User: The target is a helix-turn-helix domain-containing protein from Enterobacteriaceae: MRDLDPVLITRADIQNMLGGISRTTFYRMRQRWKREGTPFPEPVNDIMPPKGGTLYRHKEVMAFFKAKGYL

The starting design is an 83-residue minibinder: SATAILERFFEQSEDNVEALERGDERAFRRYQRQVRRAFRRLLRHGTPEDREILLTQVDYVASWASGEARAALERLARELRRQ

Modelled complex:
């Protein structure tokens, strides 16, 4: 894996990382994680979302998935 | 199904959201209509959680808008949450 991996990733990138789940499934998973007391990382809110949707910090997303045991 | 309603809404609203980012006021009214239609269908076929998914999307769109568009979207979300 190269050191130049994206700093930010889109909602669509995350859907693909989770096996190609739908937008609705992803949003339902975020609701569930919040109810469990382990909310999904906050989106980046100072950069206009590109195609693919809301941006997230790649390292925060990966740390979250590692903590959930998906990695 | 509620899943189909939400997926259709996400697909159909994408161009209007992009246009709102460019300042096209015509997209604002089309987006409101799409939101209201989806919400009414989710009242019949969805759960409160499904409706909250829709309204959270409206909140996100409002956060990127400014001025009157932001205020109108915030009012829309408040109106629909009361139902």
């Amino acid at each position: 894996m190269r050191d130049l991996d994206p700093v930010l990733i889109t909602r669509a990138d995350i859907q693909n990382m989770l096996g190609g789940i739908s937008r609705t499934t992803f949003y339902r998973m975020r609701q569930r994680w919040k109810r469990e007391g382990t909310p999904f990382p906050e989106p980046v809110n100072d950069i206009m979302p590109p195609k693919g949707g809301t941006l997230y910090r790649h390292k925060e997303v990966m740390a979250f998935f590692k903590a959930k045991g998906y990695l | 199904s509620a899943t189909a309603i939400l997926e259709r809404f996400f697909e159909q609203s994408e161009d209007n959201v992009e246009a709102l980012e460019r300042g096209d006021e015509r997209a604002f009214r089309r987006y409101q209509r799409q939101v209201r239609r989806a919400f009414r269908r989710l009242l019949r076929h969805g759960t409160p959680e499904d409706r909250e998914i829709l309204l959270t999307q409206v909140d996100y769109v409002a956060s990127w808008a400014s001025g009157e568009a932001r205020a109108a979207l915030e009012r829309l979300a408040r109106e629909l949450r009361r139902q």

Where do they meet?

Reply: The site spans a helical stretch of the target, including Arg23, Thr24, Tyr27, Arg28 and Gln31, and a loop from Val44 to Thr54. The binder faces it with helices 1 and 3. All structures and outcomes here are computed predictions, not experimental measurements.

User: The first trial changes binder glutamate 14 to aspartate and glutamate 18 to tyrosine. How does it fare?

Reply: It ranks far higher than the start, and both helix 1 changes carry forward. Asp14 keeps the salt bridge to target Arg23. Where Glu18 only grazed target Lys51, Tyr18 rests against the loop's Met48 and hydrogen-bonds to its Pro49 backbone. That fuller contact may help, but neither change is isolated.

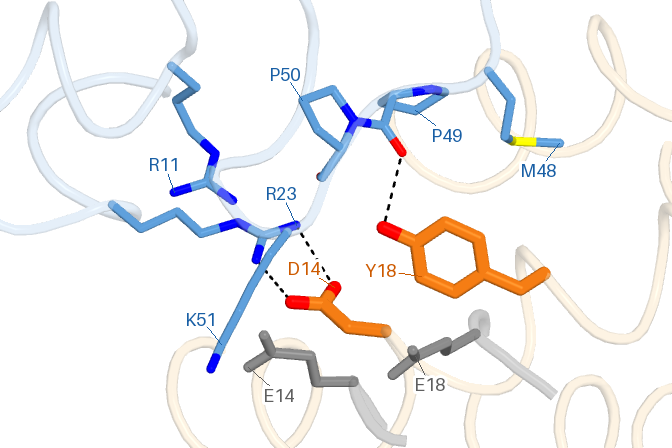
Glutamate 14 to aspartate and glutamate 18 to tyrosine, with old side chains gray, new ones orange, and target residues including Arg23, Met48 and Pro49 blue. Here and below, any dashes link polar atoms that lie close in one sampled model; the description keeps to bonds found in a majority of the models.

User: What about glutamate 21 to phenylalanine with tryptophan 64 to phenylalanine?

Reply: The pair ranks far lower than the best design so far. Binder Glu21 touched target Met48, and Trp64 lay along target Asn45 through Pro49. The variant cannot be placed reliably, and either change could be responsible.

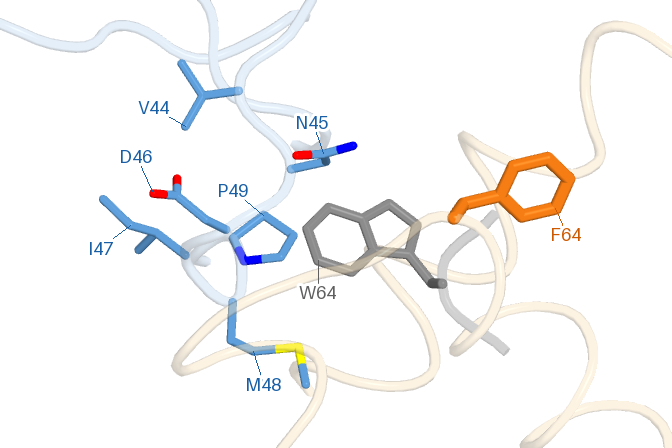
Tryptophan 64 to phenylalanine, beside target Val44 through Pro49.

User: And aspartate 14 to asparagine?

Reply: It ranks lower. Asparagine is similar in size but neutral, and the salt bridge to target Arg23 disappears, suggesting that the charge matters. Binder Tyr18 also loses its hydrogen bond.

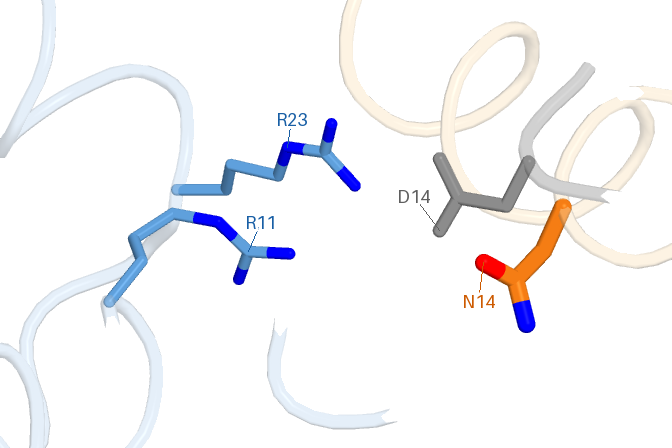
Aspartate 14 to asparagine, near target Arg11 and Arg23.

User: How about phenylalanine 10 to tyrosine with tyrosine 18 to leucine?

Reply: This trial ranks lower. Either ring at position 10 sits against target Arg23 and Tyr27, but Leu18 only skims the loop and lacks tyrosine's hydrogen-bonding hydroxyl. New contacts from binder Glu49 to target Gln31 and Arg35 apparently do not compensate.

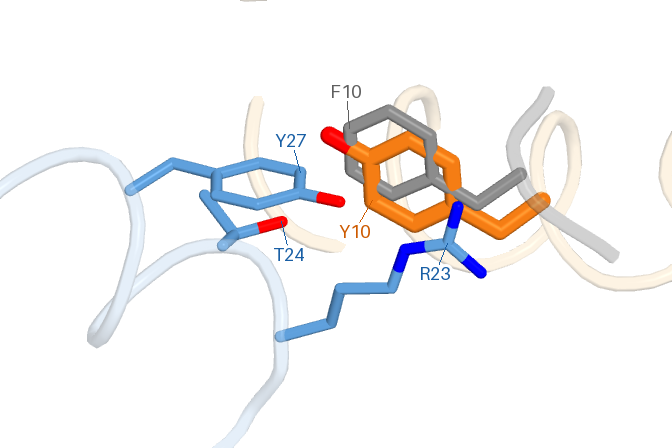
Phenylalanine 10 to tyrosine, with target Arg23, Thr24 and Tyr27.

User: What does tyrosine 60 to phenylalanine do?

Reply: The ranking is about level, and Tyr60 stays. From helix 3, it touches target Pro43 and Thr54 and hydrogen-bonds to the latter. Phe60 lies against target Pro49 and Thr54 without that bond, and binder Tyr18 loses its own. The hydroxyl at position 60 therefore looks dispensable.

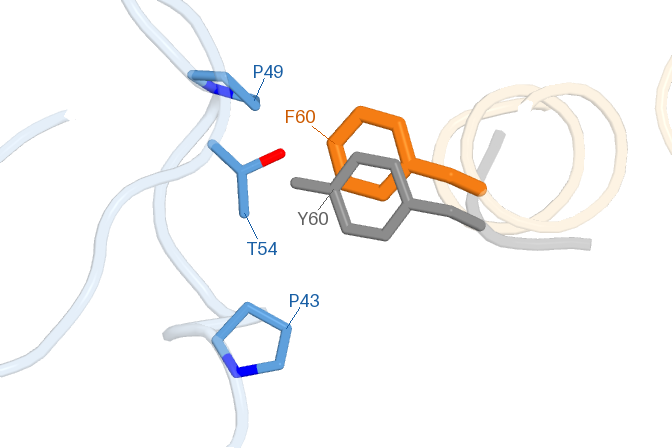
Tyrosine 60 to phenylalanine, with target Pro43, Pro49 and Thr54.

User: And leucine 6 to histidine with tryptophan 64 to valine?

Reply: Together they rank far lower, with no dependable arrangement of the complex. Binder Leu6 only brushed target Thr24, whereas Trp64 covered much of the loop. Valine's small surface is a plausible cause, though the histidine may contribute.

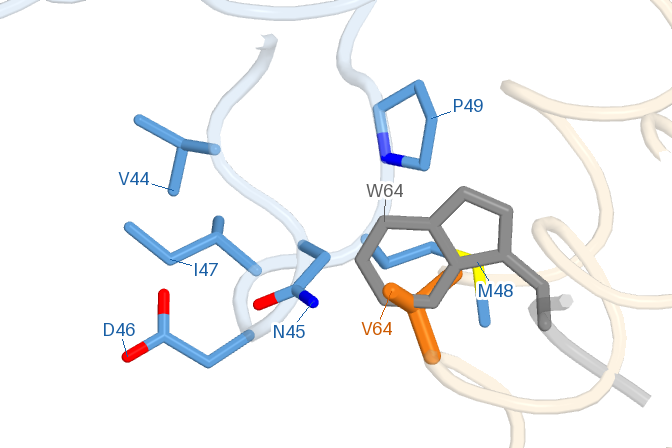
Tryptophan 64 to valine, beside target Val44 through Pro49.

User: What of aspartate 14 to glutamate with tyrosine 60 to valine?

Reply: That ranks lower. The longer Glu14 pairs with target Lys51 instead of Arg23, and Val60 hardly reaches target Thr54, where the ring used to rest. Binder Tyr18, Ile53 and Trp64 also lose contacts, and the cost cannot be assigned to one change.

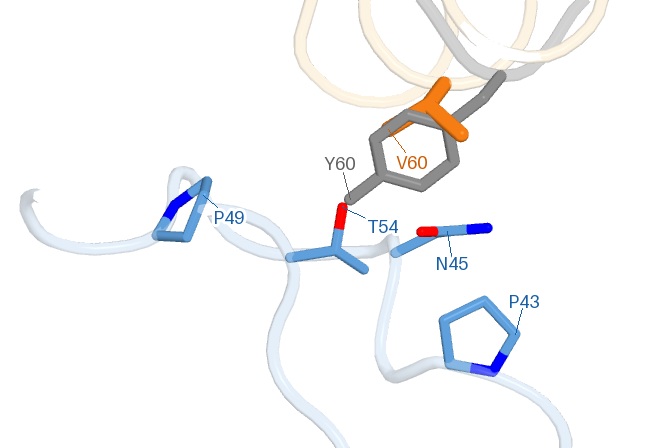
Tyrosine 60 to valine, near target Pro43, Pro49 and Thr54.

User: Suppose aspartate 14 to glutamate comes with aspartate 50 to glutamate?

Reply: The design ranks far lower, and its placement is uncertain. Binder Asp14 and Asp50 formed salt bridges with target Arg23 and Arg28, respectively. Both charges are preserved, so side-chain length probably matters at one or both positions.

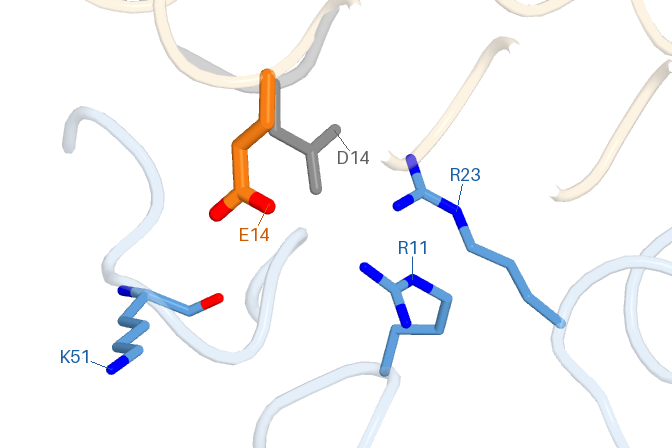
Aspartate 14 to glutamate, with the variant overlaid on the earlier design's pose near target Arg11, Arg23 and Lys51.

User: How do glutamate 7 to isoleucine and glutamate 21 to glycine fare?

Reply: They rank far lower and yield no trustworthy complex. Binder Glu7 hydrogen-bonded to target Thr24, which isoleucine's side chain cannot do. Glycine removes the side chain that met target Met48 and may also loosen helix 1.

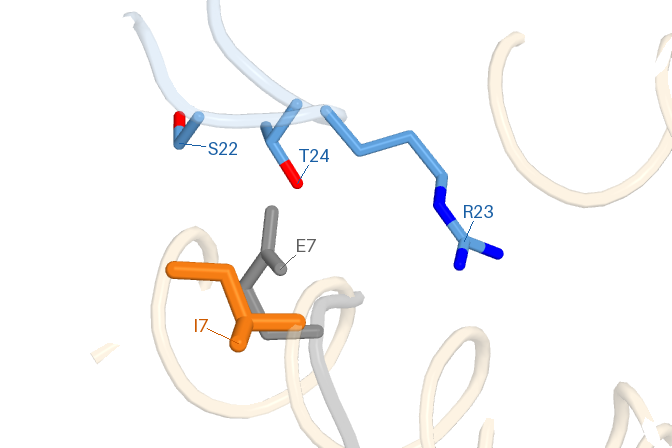
Glutamate 7 to isoleucine, near target Ser22, Arg23 and Thr24.

User: What about phenylalanine 10 to tyrosine alone?

Reply: It ranks lower. The ring still meets target Arg23 and Tyr27, and binder Tyr18 even gains contact with target Pro50. The contacts do not explain why the added hydroxyl is disfavored.

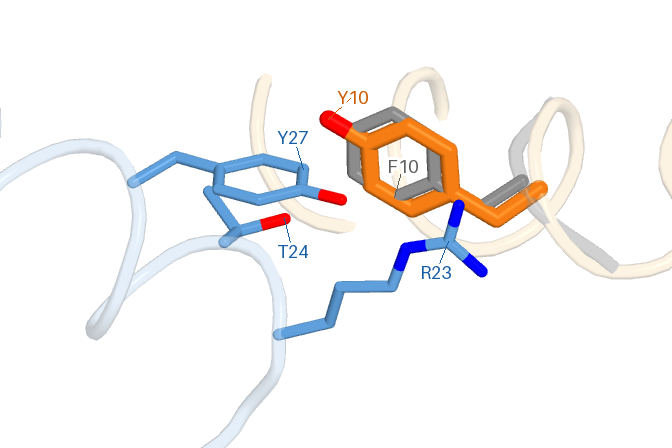
Phenylalanine 10 to tyrosine, beside target Arg23, Thr24 and Tyr27.

User: And isoleucine 53 to methionine with glutamine 57 to isoleucine?

Reply: This helix 3 pair ranks lower. Met53 keeps isoleucine's contacts with target Tyr27, Arg28 and Gln31, while Ile57 replaces a hydrogen bond to that tyrosine with simple packing. Binder Glu49 gains a salt bridge, but Thr3 and Tyr18 lose contacts. The lost polar bond at position 57 is only one possible cause.

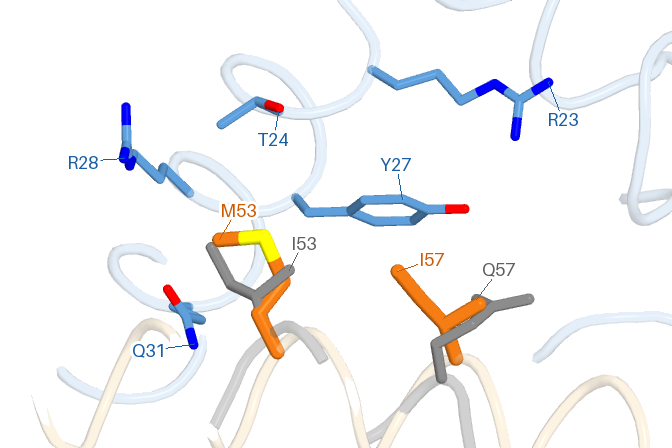
Isoleucine 53 to methionine and glutamine 57 to isoleucine, with target Tyr27, Arg28 and Gln31.

User: What happens with phenylalanine 28 to leucine?

Reply: It ranks higher and becomes the best design so far. Neither side chain, on binder helix 2, makes lasting contact with the target. Elsewhere, binder Tyr18 moves from target Met48 and Pro49 to Lys51, binder Glu21 shifts from target Met48 to Pro49, and binder Arg22 picks up target Met48. The benefit may be indirect, through how the binder's helices settle together.

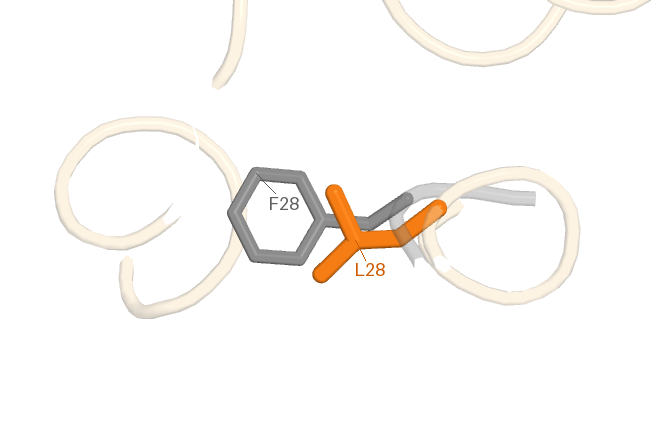
Phenylalanine 28 to leucine, with no target residue near enough to draw.

User: How about tryptophan 64 to histidine?

Reply: That ranks far lower. His64 hydrogen-bonds to target Asn45 and touches Pro49, but gives up tryptophan's contacts with the loop's Asp46, Ile47 and Met48. Binder Leu6 also leaves target Thr24. A new hydrogen bond seems a poor substitute for the broad double ring.

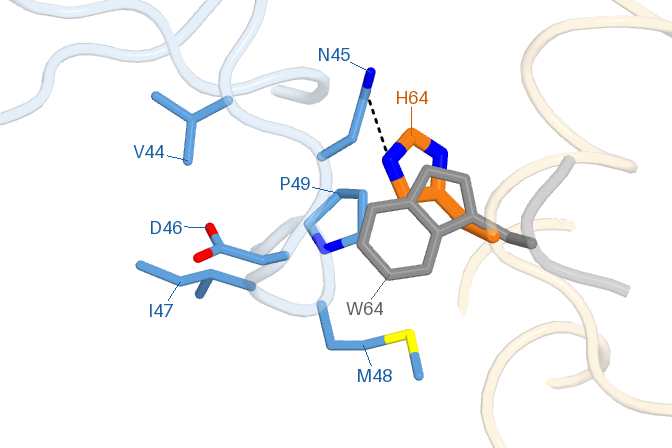
Tryptophan 64 to histidine, beside target Val44 through Pro49.

User: And glutamate 49 to tyrosine with isoleucine 53 to aspartate?

Reply: The result ranks far lower, with no clear position on the target. Binder Glu49 bonded to target Gln31 through its backbone, which tyrosine could in principle do too. Aspartate puts a short, charged group where Ile53 nestled against target Tyr27, Arg28 and Gln31, making it the likelier, though unproven, cause.

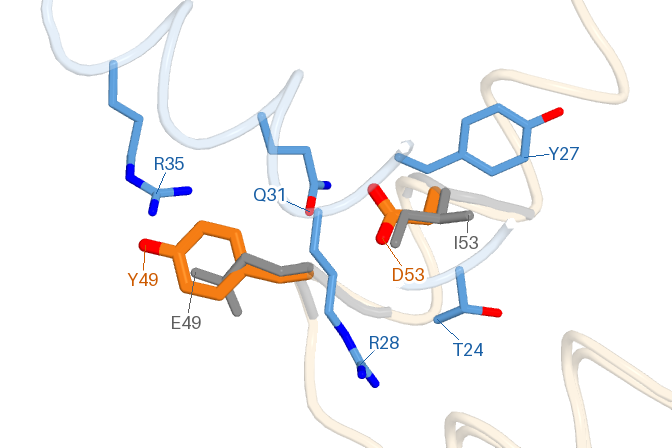
Glutamate 49 to tyrosine and isoleucine 53 to aspartate, overlaid on the earlier design's pose near target Tyr27, Arg28, Gln31 and Arg35.

User: What of threonine 3 to serine with glutamate 21 to phenylalanine?

Reply: This ranks higher, and both changes are kept. Ser3 retains the hydrogen bond to target Arg28 but no longer touches Thr24. Phe21 covers target Met48 as well as Pro49, nonpolar partners that plausibly suit a ring better than an acid. Binder Tyr18 gains hydrogen bonds to the target's Pro50 and Gly53 backbone, while binder Arg22 loses its loop contacts. Neither change earns sole credit, but Phe21's acceptance here points to Phe64 as the trouble in their earlier pairing.

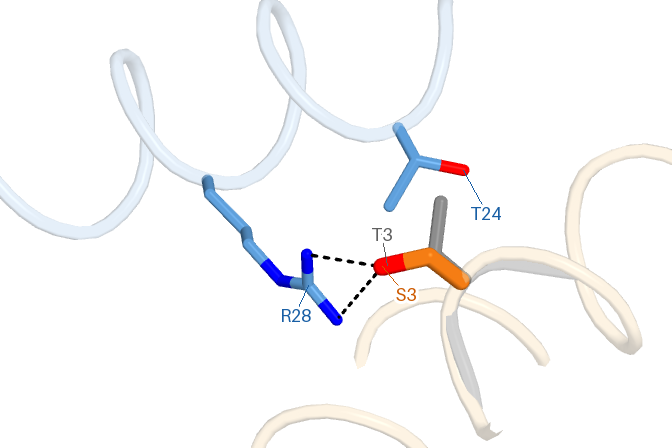
Threonine 3 to serine, with target Thr24 and Arg28.

User: What does isoleucine 53 to histidine do?

Reply: It ranks far lower. His53 touches target Thr24 and Tyr27 but loses Arg28 and Gln31, and binder Leu6, Phe10 and Tyr18 shed contacts too. A flat, polar ring appears to fit this spot less well than a branched hydrocarbon.

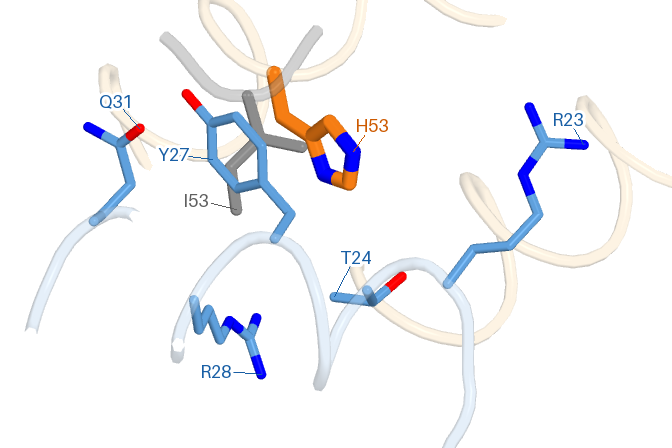
Isoleucine 53 to histidine, among target Thr24, Tyr27, Arg28 and Gln31.

User: And glutamate 7 to leucine?

Reply: This trial ranks far lower. Binder Glu7 hydrogen-bonded to the backbone of target Arg23 and Thr24 and to the threonine's side chain, whereas Leu7 merely grazes that threonine. The carboxylate probably caps exposed backbone amides at the start of the target helix, which leucine cannot do.

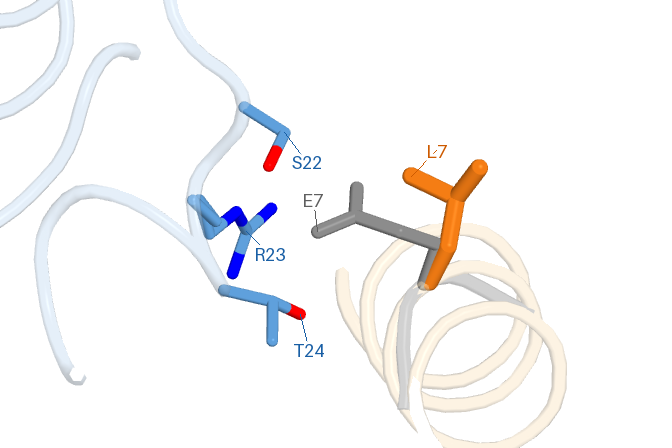
Glutamate 7 to leucine, near target Ser22, Arg23 and Thr24.

User: Which design is best overall, and what does this target want?

Reply: The best combines threonine 3 to serine, glutamate 14 to aspartate, glutamate 18 to tyrosine, glutamate 21 to phenylalanine and phenylalanine 28 to leucine. It ranks far higher than the start, with a confidently predicted interface.

Its sequence is: SASAILERFFEQSDDNVYALFRGDERALRRYQRQVRRAFRRLLRHGTPEDREILLTQVDYVASWASGEARAALERLARELRRQ

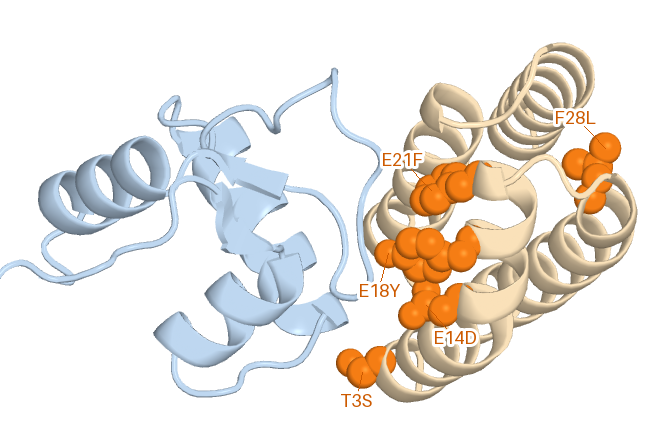
The whole complex, with the target pale blue, the binder pale orange and side chains that differ from the start as orange spheres.

Against the target's helical stretch, the predictions favor a hydrogen-bonding glutamate at binder position 7, with hydrophobic Phe10 and Ile53 around target Tyr27. Short acids at positions 14 and 50 pair with target Arg23 and Arg28, although the evidence on their length comes from paired changes.

Along the target loop, they favor aromatic binder residues: broad Trp64 above all, a ring at position 60 with or without a hydroxyl, and probably Tyr18 and Phe21. Away from the interface, leucine is preferred to phenylalanine at binder position 28.

The predictions argue against shrinking the binder's Trp64, making position 53 polar or position 7 nonpolar, neutralizing Asp14, and adding a hydroxyl to Phe10.